# Fitting a minibinder to a bacterial ribonuclease P protein

The surface this binder covers on the bacterial ribonuclease P protein component runs from a short helix, across the hydrophobic face of a β-sheet, to a loop and helix rich in lysine and arginine. The 81-residue minibinder lies over it with two helices and their connecting loop.

Target sequence: MNPLKGNKKIDFLFEKGVRFSSEFVRCVFLKQETDELFYVVSVPKKSFPRAVDRNKIKRRLREILRKNDGVFKKNGFGWYMIIYTHSSFVDFDLLDKDVCSLFKK

Starting binder: GLKGMSKAEYEELIAELEARIAELEEKQAEYAELFEEKWDEDPGQGFSPEDARAAAEYYEIQEELDELEVLLREAKELLAQ

Folding the sequences together gives this model.
């Protein structure tokens, strides 16, 4: 999954994208006519004041996204934003399962 | 990379970074309500243009905060040498 970059893409993502939620994360997806996945992960400073903690969570989310690009490809190609919404660390396996549940109905 | 700066210049940069970070935190708080109140409204539709701009501002500020904190850590490490 390729990193998403650019301010104007984020505006467009929120305006046109579809929102998903799970227990620990929120997701915004905008389908594009592409065969690539583009992503950005975010961890709010309000929940984790220390950058070292936020970066740890970001690294875990990026690993989970790489591990599960098949789940994302099945949902659609385009732009994804993944937002960590929990106020504490979550076990890797639990977070992995939670992210993979985003697109279930 | 920061280079060629005196100890006093690093101290001034650190103070400026800390002030900017505090300013951005205060500004970001103005947008926090969006995620608590509007996220679950009409999830099959995108945000209004105004709300999308506000959400984007929140995440743009979050990215700047993350970058400034990296720079702040680097400046503090260089000062300590």
């Amino acid at each position: 999954m390729n990193p998403l970059k650019g301010n104007k893409k984020i505006d467009f993502l929120f305006e046109k994208g579809v929102r998903f939620s799970s227990e620990f994360v929120r997701c915004v997806f905008l389908k594009q006519e592409t065969d690539e996945l583009f992503y950005v992960v975010s961890v709010p400073k309000k929940s984790f004041p220390r950058a070292v903690d936020r970066n740890k969570i970001k690294r875990r989310l990026r690993e989970i996204l790489r591990k599960n690009d098949g789940v994302f490809k099945k949902n659609g190609f385009g732009w994804y934003m993944i937002i960590y919404t929990h106020s504490s660390f979550v076990d890797f396996d639990l977070l992995d399962k939670d992210v993979c549940s985003l697109f279930k109905k | 990379g920061l280079k060629g700066m005196s100890k006093a210049e690093y101290e001034e940069l650190i103070a400026e970074l800390e002030a900017r970070i505090a300013e951005l935190e205060e500004k970001q708080a103005e947008y926090a309500e969006l995620f608590e109140e509007k996220w679950d409204e009409d999830p099959g539709q995108g945000f209004s243009p105004e709300d999308a701009r506000a959400a984007a501002e929140y995440y743009e500020i979050q990215e700047e905060l993350d970058e400034l904190e990296v720079l702040l850590r680097e400046a503090k490490e260089l000062l300590a040498q």

All structures here are models, so every effect on binding is a prediction, not a measurement. Each mutant combines three replacements and is compared with the running best, initially the starting binder. Residues belong to the binder unless marked as the target's.

## The basic patch and the short helix

We begin with Q45→E, E57→M and E69→D. The backbone of Q45 hydrogen-bonds to target R19, E57 has no regular partner, and E69 forms salt bridges with target K45 and R54 while resting on target A51. The combination is expected to hurt badly. No reliable binding pose emerges, leaving no contacts to explain why.

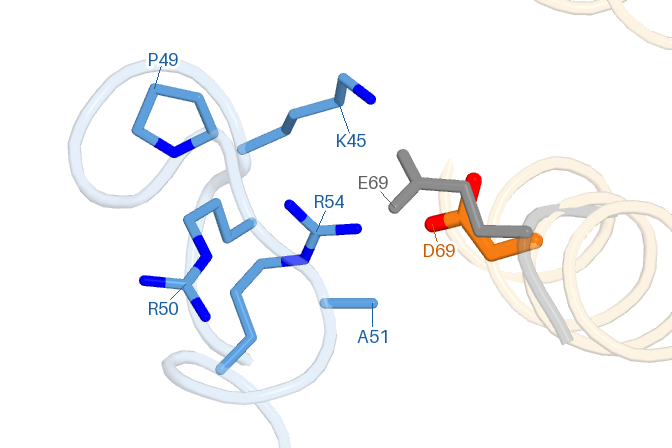
E69→D overlaid on the earlier pose near target K45, A51 and R54, with the old side chain gray, the new one orange and target residues blue. Here and below, any dashes link polar atoms that lie close in one sampled model; a bond that most other predictions lack is treated as absent in the text.

The next mutant combines E36→M, E60→Y and E69→D. E36 makes no lasting contact, E60 lies against target N7 and near target D11, and E69 pairs with target K45 and R54. This set is expected to help and becomes the running best. Y60 packs against target N7, I10 and D11, hydrogen-bonding to D11 and the backbone of N7. D69 keeps both salt bridges, and M36 finds no steady partner. Trading repulsion between two acids for packing and hydrogen bonds is a plausible source of the gain.

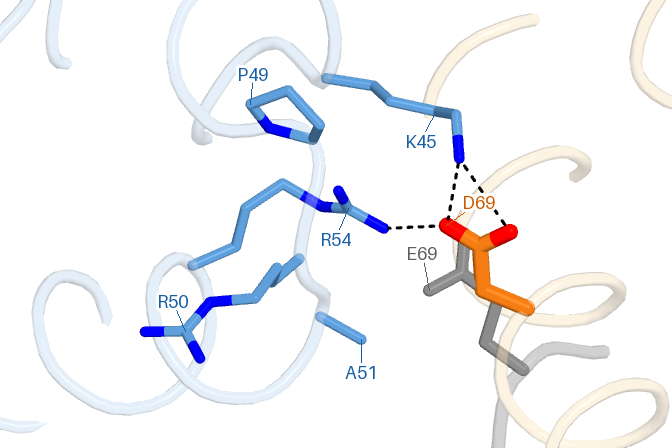
E69→D beside target K45, A51 and R54.

## The loop over target R19

K38→E, Q45→M and F47→L come next. K38 and Q45 hydrogen-bond to target R19 through their backbones, while F47 lies on target F14 and R19. The change is expected to hurt considerably. All three positions still reach target R19, although M45 loses a backbone-to-backbone bond and Y59 leaves target F14. Leucine may cover this spot less well than an aromatic ring, but the contacts hardly explain so large a drop.

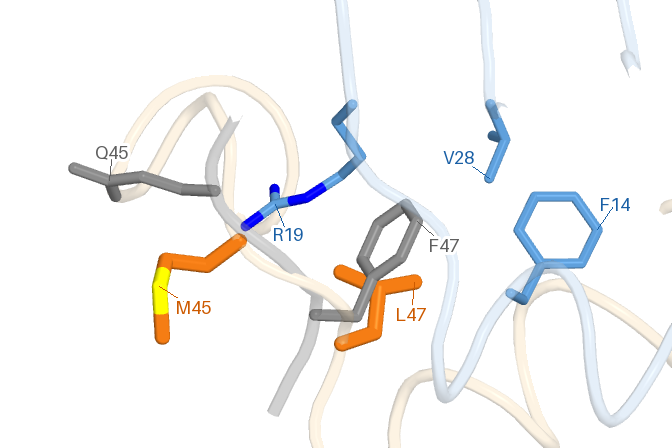
F47→L and Q45→M with target F14, R19 and V28.

Now take G46→T, A55→G and R73→E. The G46 backbone bonds to target R19, A55 sits on target F14, and R73 grazes target V52. Together they are expected to help, and all three carry forward. T46 keeps its bond, G55 only brushes target F14, and E73 has no stable contact. D42 gains a salt bridge with target R19. That pairing, or a more negative binder facing a basic protein, may account for the improvement.

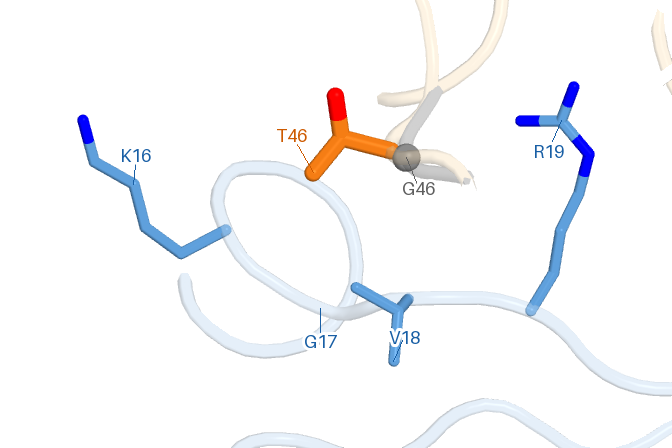
G46→T alongside target G17, V18 and R19.

In E12→K, F35→V and Q45→E, the outgoing E12 makes no regular contact, F35 packs on target F14, and Q45 holds target R19 through its backbone. This mutant is expected to help and takes over as the running best. E45 preserves the backbone bonds, while neither K12 nor V35 settles on the target. Elsewhere, K38 and E41 gain bonds to target R19 and Y58 meets target I83, but E25 and D42 lose salt bridges. No single cause stands out.

Q45→E and E69→D have now both appeared in improved designs. That casts suspicion on E57→M in the first mutant, though the backgrounds differ.

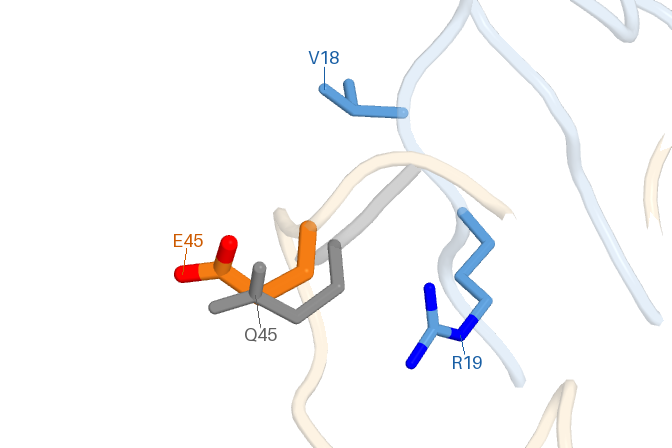
Q45→E next to target V18 and R19.

## Charges along the interface

I21→M, L65→F and D69→S all concern target K45: I21 skims it, L65 packs on it, and D69 forms salt bridges with it and with target R54. The trio is expected to hurt. F65 packs on both basic residues and M21 has no steady contact, while S69 offers just a hydrogen bond to target R54. Losing the negative charge probably costs more than the ring returns.

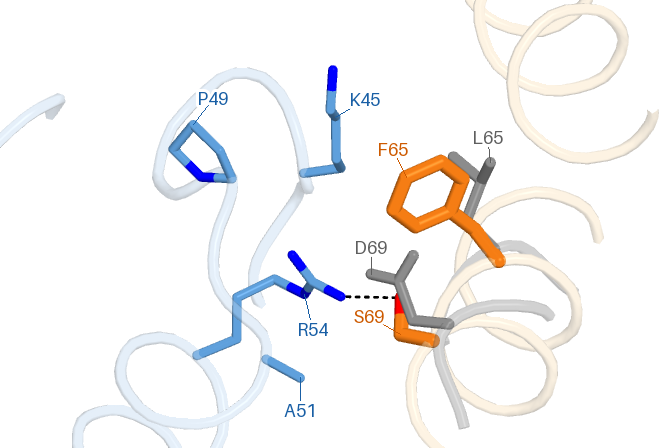
D69→S and L65→F facing target K45, A51 and R54.

Consider T46→G, Y60→R and D69→E. T46 bonds to target R19, Y60 covers target N7, I10 and D11, and D69 pairs with target K45 and R54. These replacements are expected to hurt substantially. E69 retains both salt bridges, and G46 switches to the backbone of target G17. R60 pairs with target D11 but lacks the tyrosine's packing, suggesting that complementary charge alone is a poor substitute there.

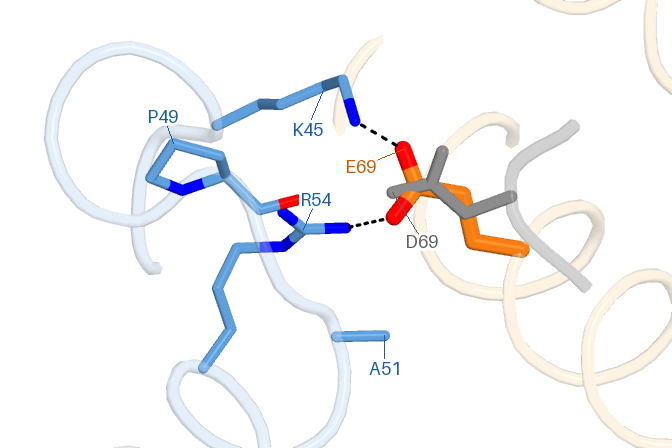
D69→E near target K45, A51 and R54.

Another mutant carries K38→Q, D40→Q and D66→Y. The K38 backbone bonds to target R19, D40 engages target S21 and R26, and D66 bridges target R54 and K58. It is expected to hurt a great deal. Q40 merely brushes target R26, and Q38 and Y66 make no lasting contact. The likely cost is the loss of salt bridges at two separate basic sites, which neutral side chains cannot restore.

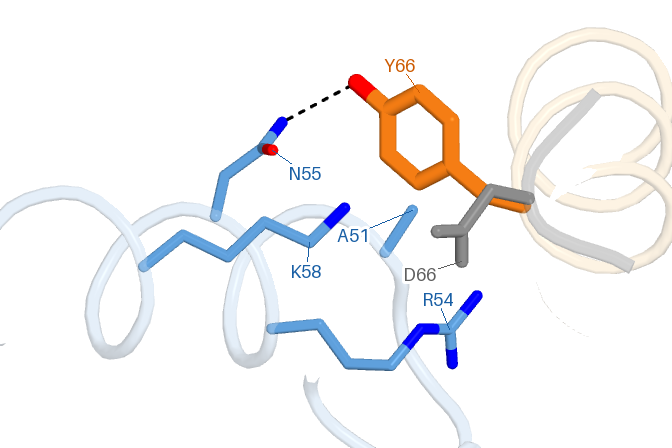
D66→Y with target R54, N55 and K58.

## Along the binder's second helix

A52→Y, A56→G and Y60→T replace two alanines resting on target F14 and the tyrosine spanning target N7, I10 and D11. Here the change is expected to hurt severely, and the model gives no dependable pose. Tyrosine may be too large for position 52, glycine may loosen the helix, and threonine offers less surface than a ring, but these effects cannot be separated.

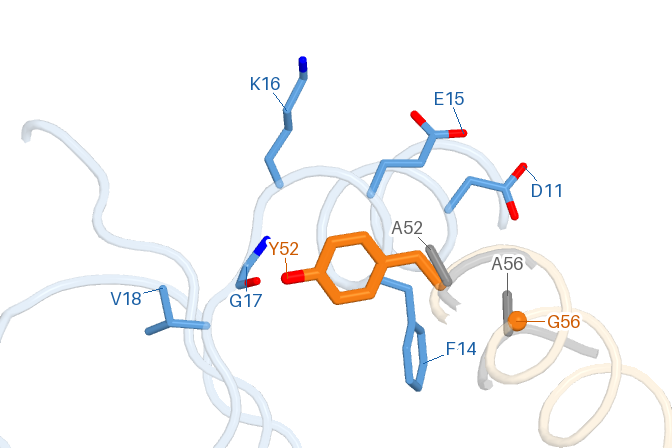
A52→Y and A56→G overlaid on the earlier pose near target D11, F14 and E15.

With R53→Y, A56→T and L65→W, the starting contacts are R53's salt bridges to target D11 and E15, A56's packing on target F14, and L65's on target K45. The result is expected to hurt heavily. The binder shifts: W65 lands on target N55, K58 and R59, T56 meets target I10, and Y53 only grazes target D11 and F14. W39 also loses target F14. The extra bulk may favor a placement that sacrifices central packing.

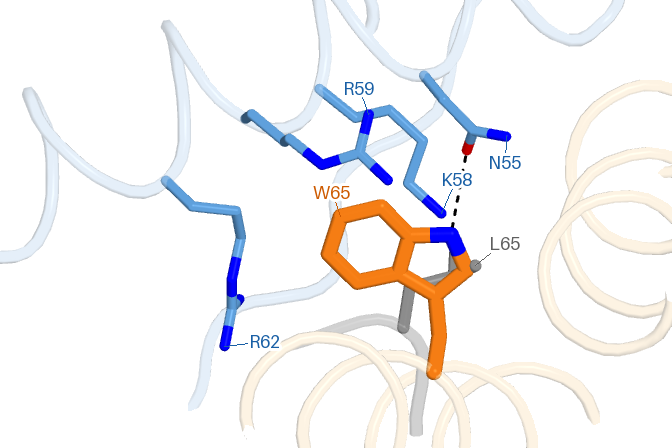
L65→W beside target N55, K58 and R59, with the old binder overlaid on the new pose.

Next, T46→G and G55→A restore two starting residues, accompanied by Y60→A. T46 bonds to target R19, G55 brushes target F14, and Y60 packs and hydrogen-bonds along the target's short helix. This is expected to hurt. A55 regains packing on target F14, but G46 makes only glancing contacts and A60 scarcely reaches target N7. Removing the tyrosine again looks costly, though W39 also rearranges its contacts.

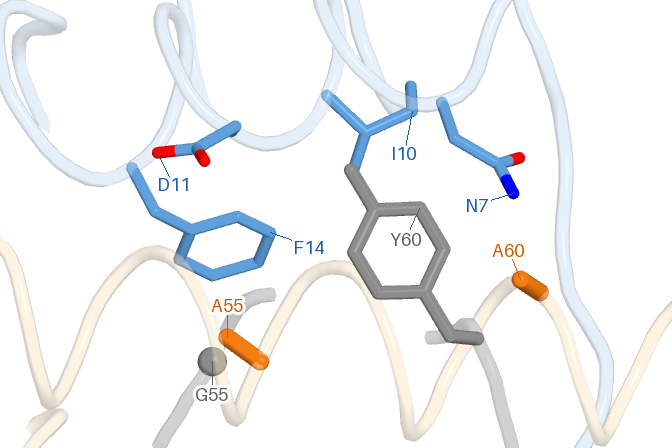
Y60→A and G55→A against target N7, I10, D11 and F14.

E41→M, L65→K and E73→K together make the binder more positive. The E41 backbone bonds to target R19, L65 lies on target K45, and E73 grazes target A51. The mutant is expected to hurt markedly. In a displaced pose, K65 sits near the like-charged target K58, while M41 and K73 have no steady partners. Repulsion from this basic surface is a reasonable explanation.

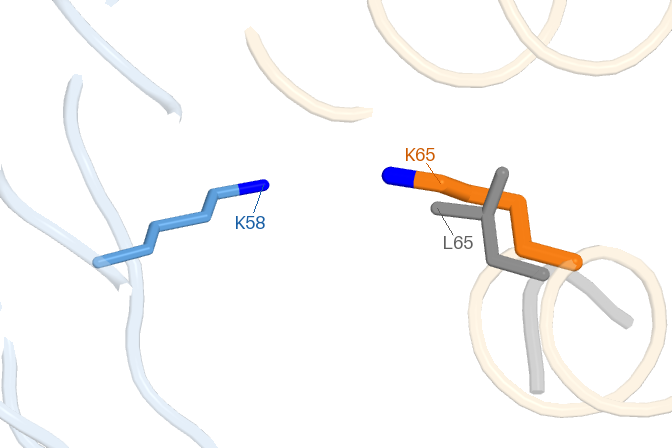
L65→K near target K58, with the old binder overlaid on the new pose.

## The sheet face and its rim

Then come E41→K, R53→N and Y59→F. E41 bonds to target R19 through its backbone, R53 pairs with target D11 and E15, and Y59 rests on target I10, V40, S42 and M81. The set is expected to make little difference, so the running best stays. K41 keeps the backbone bond, F59 keeps the same neighbors, and N53 loses the salt bridges. Both those bridges and the tyrosine hydroxyl seem dispensable, unless opposing effects cancel.

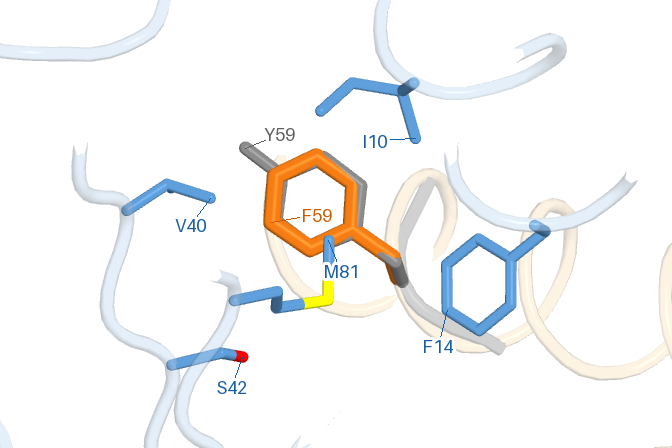
Y59→F over target I10, V40, S42 and M81.

I21→Y, Q62→I and L65→G alter the residues around target K45. I21 skims it, L65 packs on it, and Q62 lies along target V43, P44 and K45, hydrogen-bonding to that backbone. They are expected to hurt sharply. The binder moves, with Y21 on target N55, I62 on target V40 and G65 without a steady contact. Isoleucine cannot make glutamine's side-chain hydrogen bonds, which may help hold the binder in register.

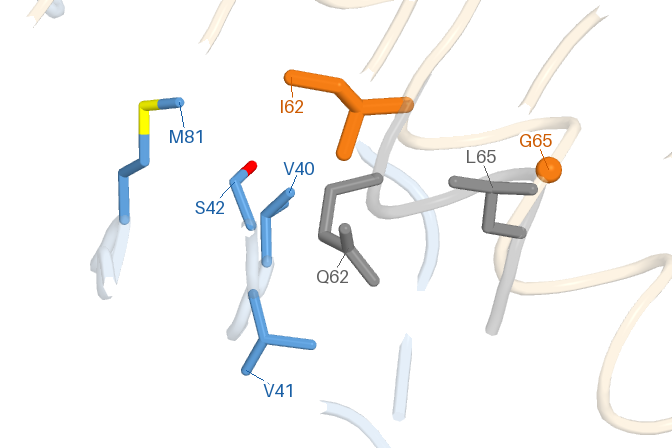
Q62→I and L65→G near target V40, S42 and M81, with the old binder overlaid on the new pose.

The following mutant has M36→D, W39→D and Y59→V. M36 brushes target R26 and T85, and Y59 covers target V40 and M81. W39 packs on target F14, R19, R26, C27, V28 and I83 and bonds to the backbone of target F20 and C27. The replacements are expected to hurt greatly, and no convincing pose remains. Removing two large rings presumably leaves the hydrophobic sheet poorly covered.

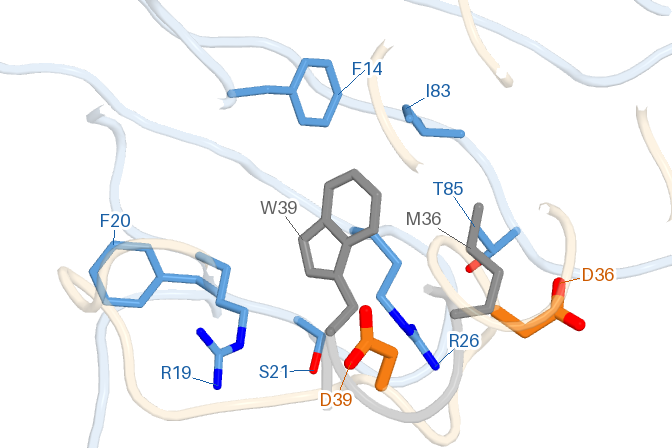
W39→D and M36→D overlaid on the earlier pose near target F14, R19, R26 and I83.

## Around target R19 and the short helix

For E45→H, T46→N and Y60→T, the two old loop residues bond to target R19 through their backbones, and Y60 lies across target N7, I10 and D11. This combination is expected to hurt badly. The pose changes, and although H45 retains a bond to target R19, N46 and T60 make only slight contact. W39 loses its bonds to the target backbone. Weakening the loop and helix contacts together may let the binder slide.

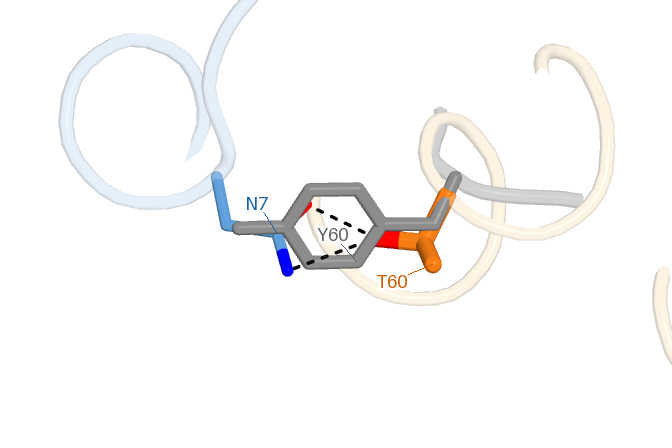
Y60→T beside target N7, with the old binder overlaid on the new pose.

K38→Y, A56→V and Y60→E change a backbone link to target R19, a small contact with target F14, and the ring on target N7, I10 and D11. Overall, they are expected to hurt. V56 packs on target D11 and F14, while Y38 only grazes target R19. E60 again sits near target D11, probably restoring the starting design's repulsion while giving up the tyrosine's contacts.

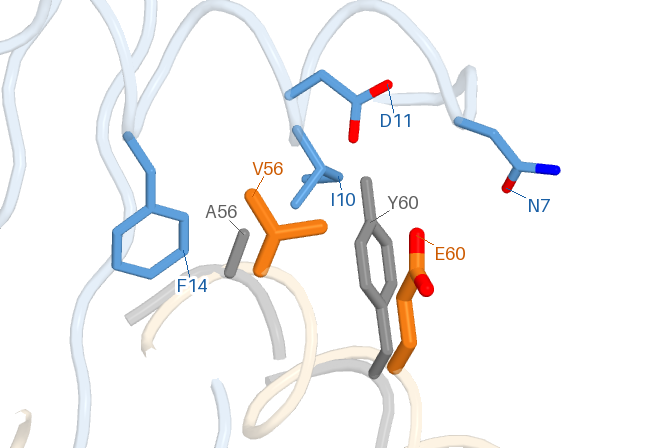
Y60→E and A56→V with target N7, I10, D11 and F14.

In W39→E, G44→W and A52→M, W39 lies broadly across the sheet, G44 pairs backbone to backbone with target R19, and A52 touches target F14. The mutant is expected to hurt severely, with no trustworthy pose. Glutamate is unlikely to replace tryptophan's hydrophobic surface, and the larger residues at 44 and 52 may crowd close contacts.

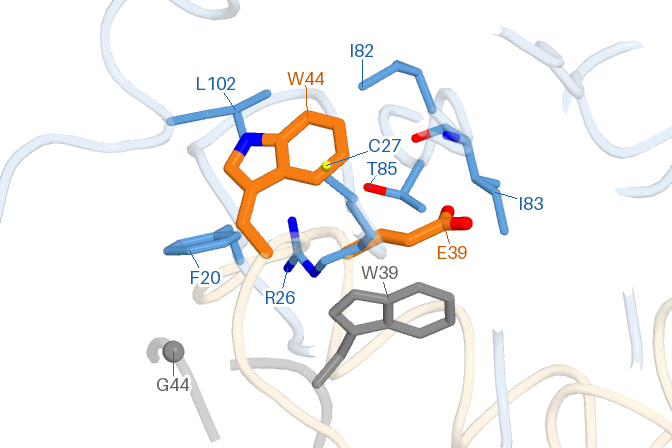
W39→E and G44→W overlaid on the earlier pose near target F20, R26, C27 and I83.

## What this target wants

The overall best design is the fifth mutant, carrying E12→K, F35→V, E36→M, Q45→E, G46→T, A55→G, E60→Y, E69→D and R73→E. It is predicted to bind far better than the starting binder, with a confidently modeled interface.

Final binder: GLKGMSKAEYEKLIAELEARIAELEEKQAEYAELVMEKWDEDPGETFSPEDARAGAEYYYIQEELDELDVLLEEAKELLAQ

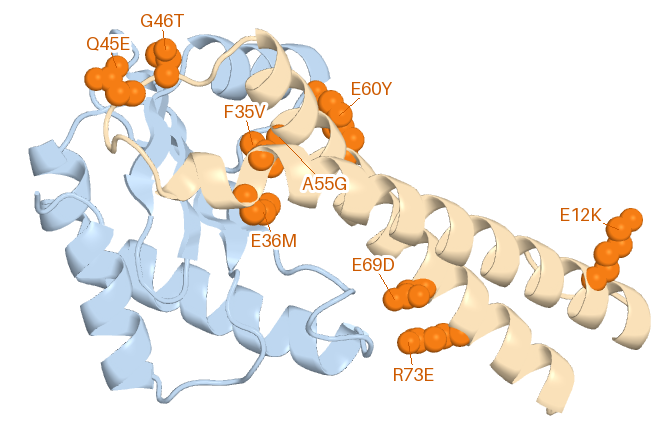
The final complex, with the target pale blue, the binder pale orange and side chains that differ from the start as orange spheres.

Because replacements came in groups, each position's role is an inference. The predictions favor an aromatic center: W39 across the sheet, F47 on target F14 and R19, and either tyrosine or phenylalanine at 59. They also favor Y60 on the target's short helix, since every mutant that removes it fares worse. Small alanines at 52 and 56 suit the space over target F14, and the loop holds target R19 largely through its backbone.

Around that center, the models favor acids facing the target's bases, with D40 at target R26, D66 at target R54 and K58, and an acid at 69 for target K45 and R54. Q62 supplies hydrogen bonds to the neighboring target loop, and a moderately sized hydrophobic residue, L65, rests on target K45. The predictions argue against an acid at 39 or 60, lysine or tryptophan at 65, and neutral residues in place of the paired acids.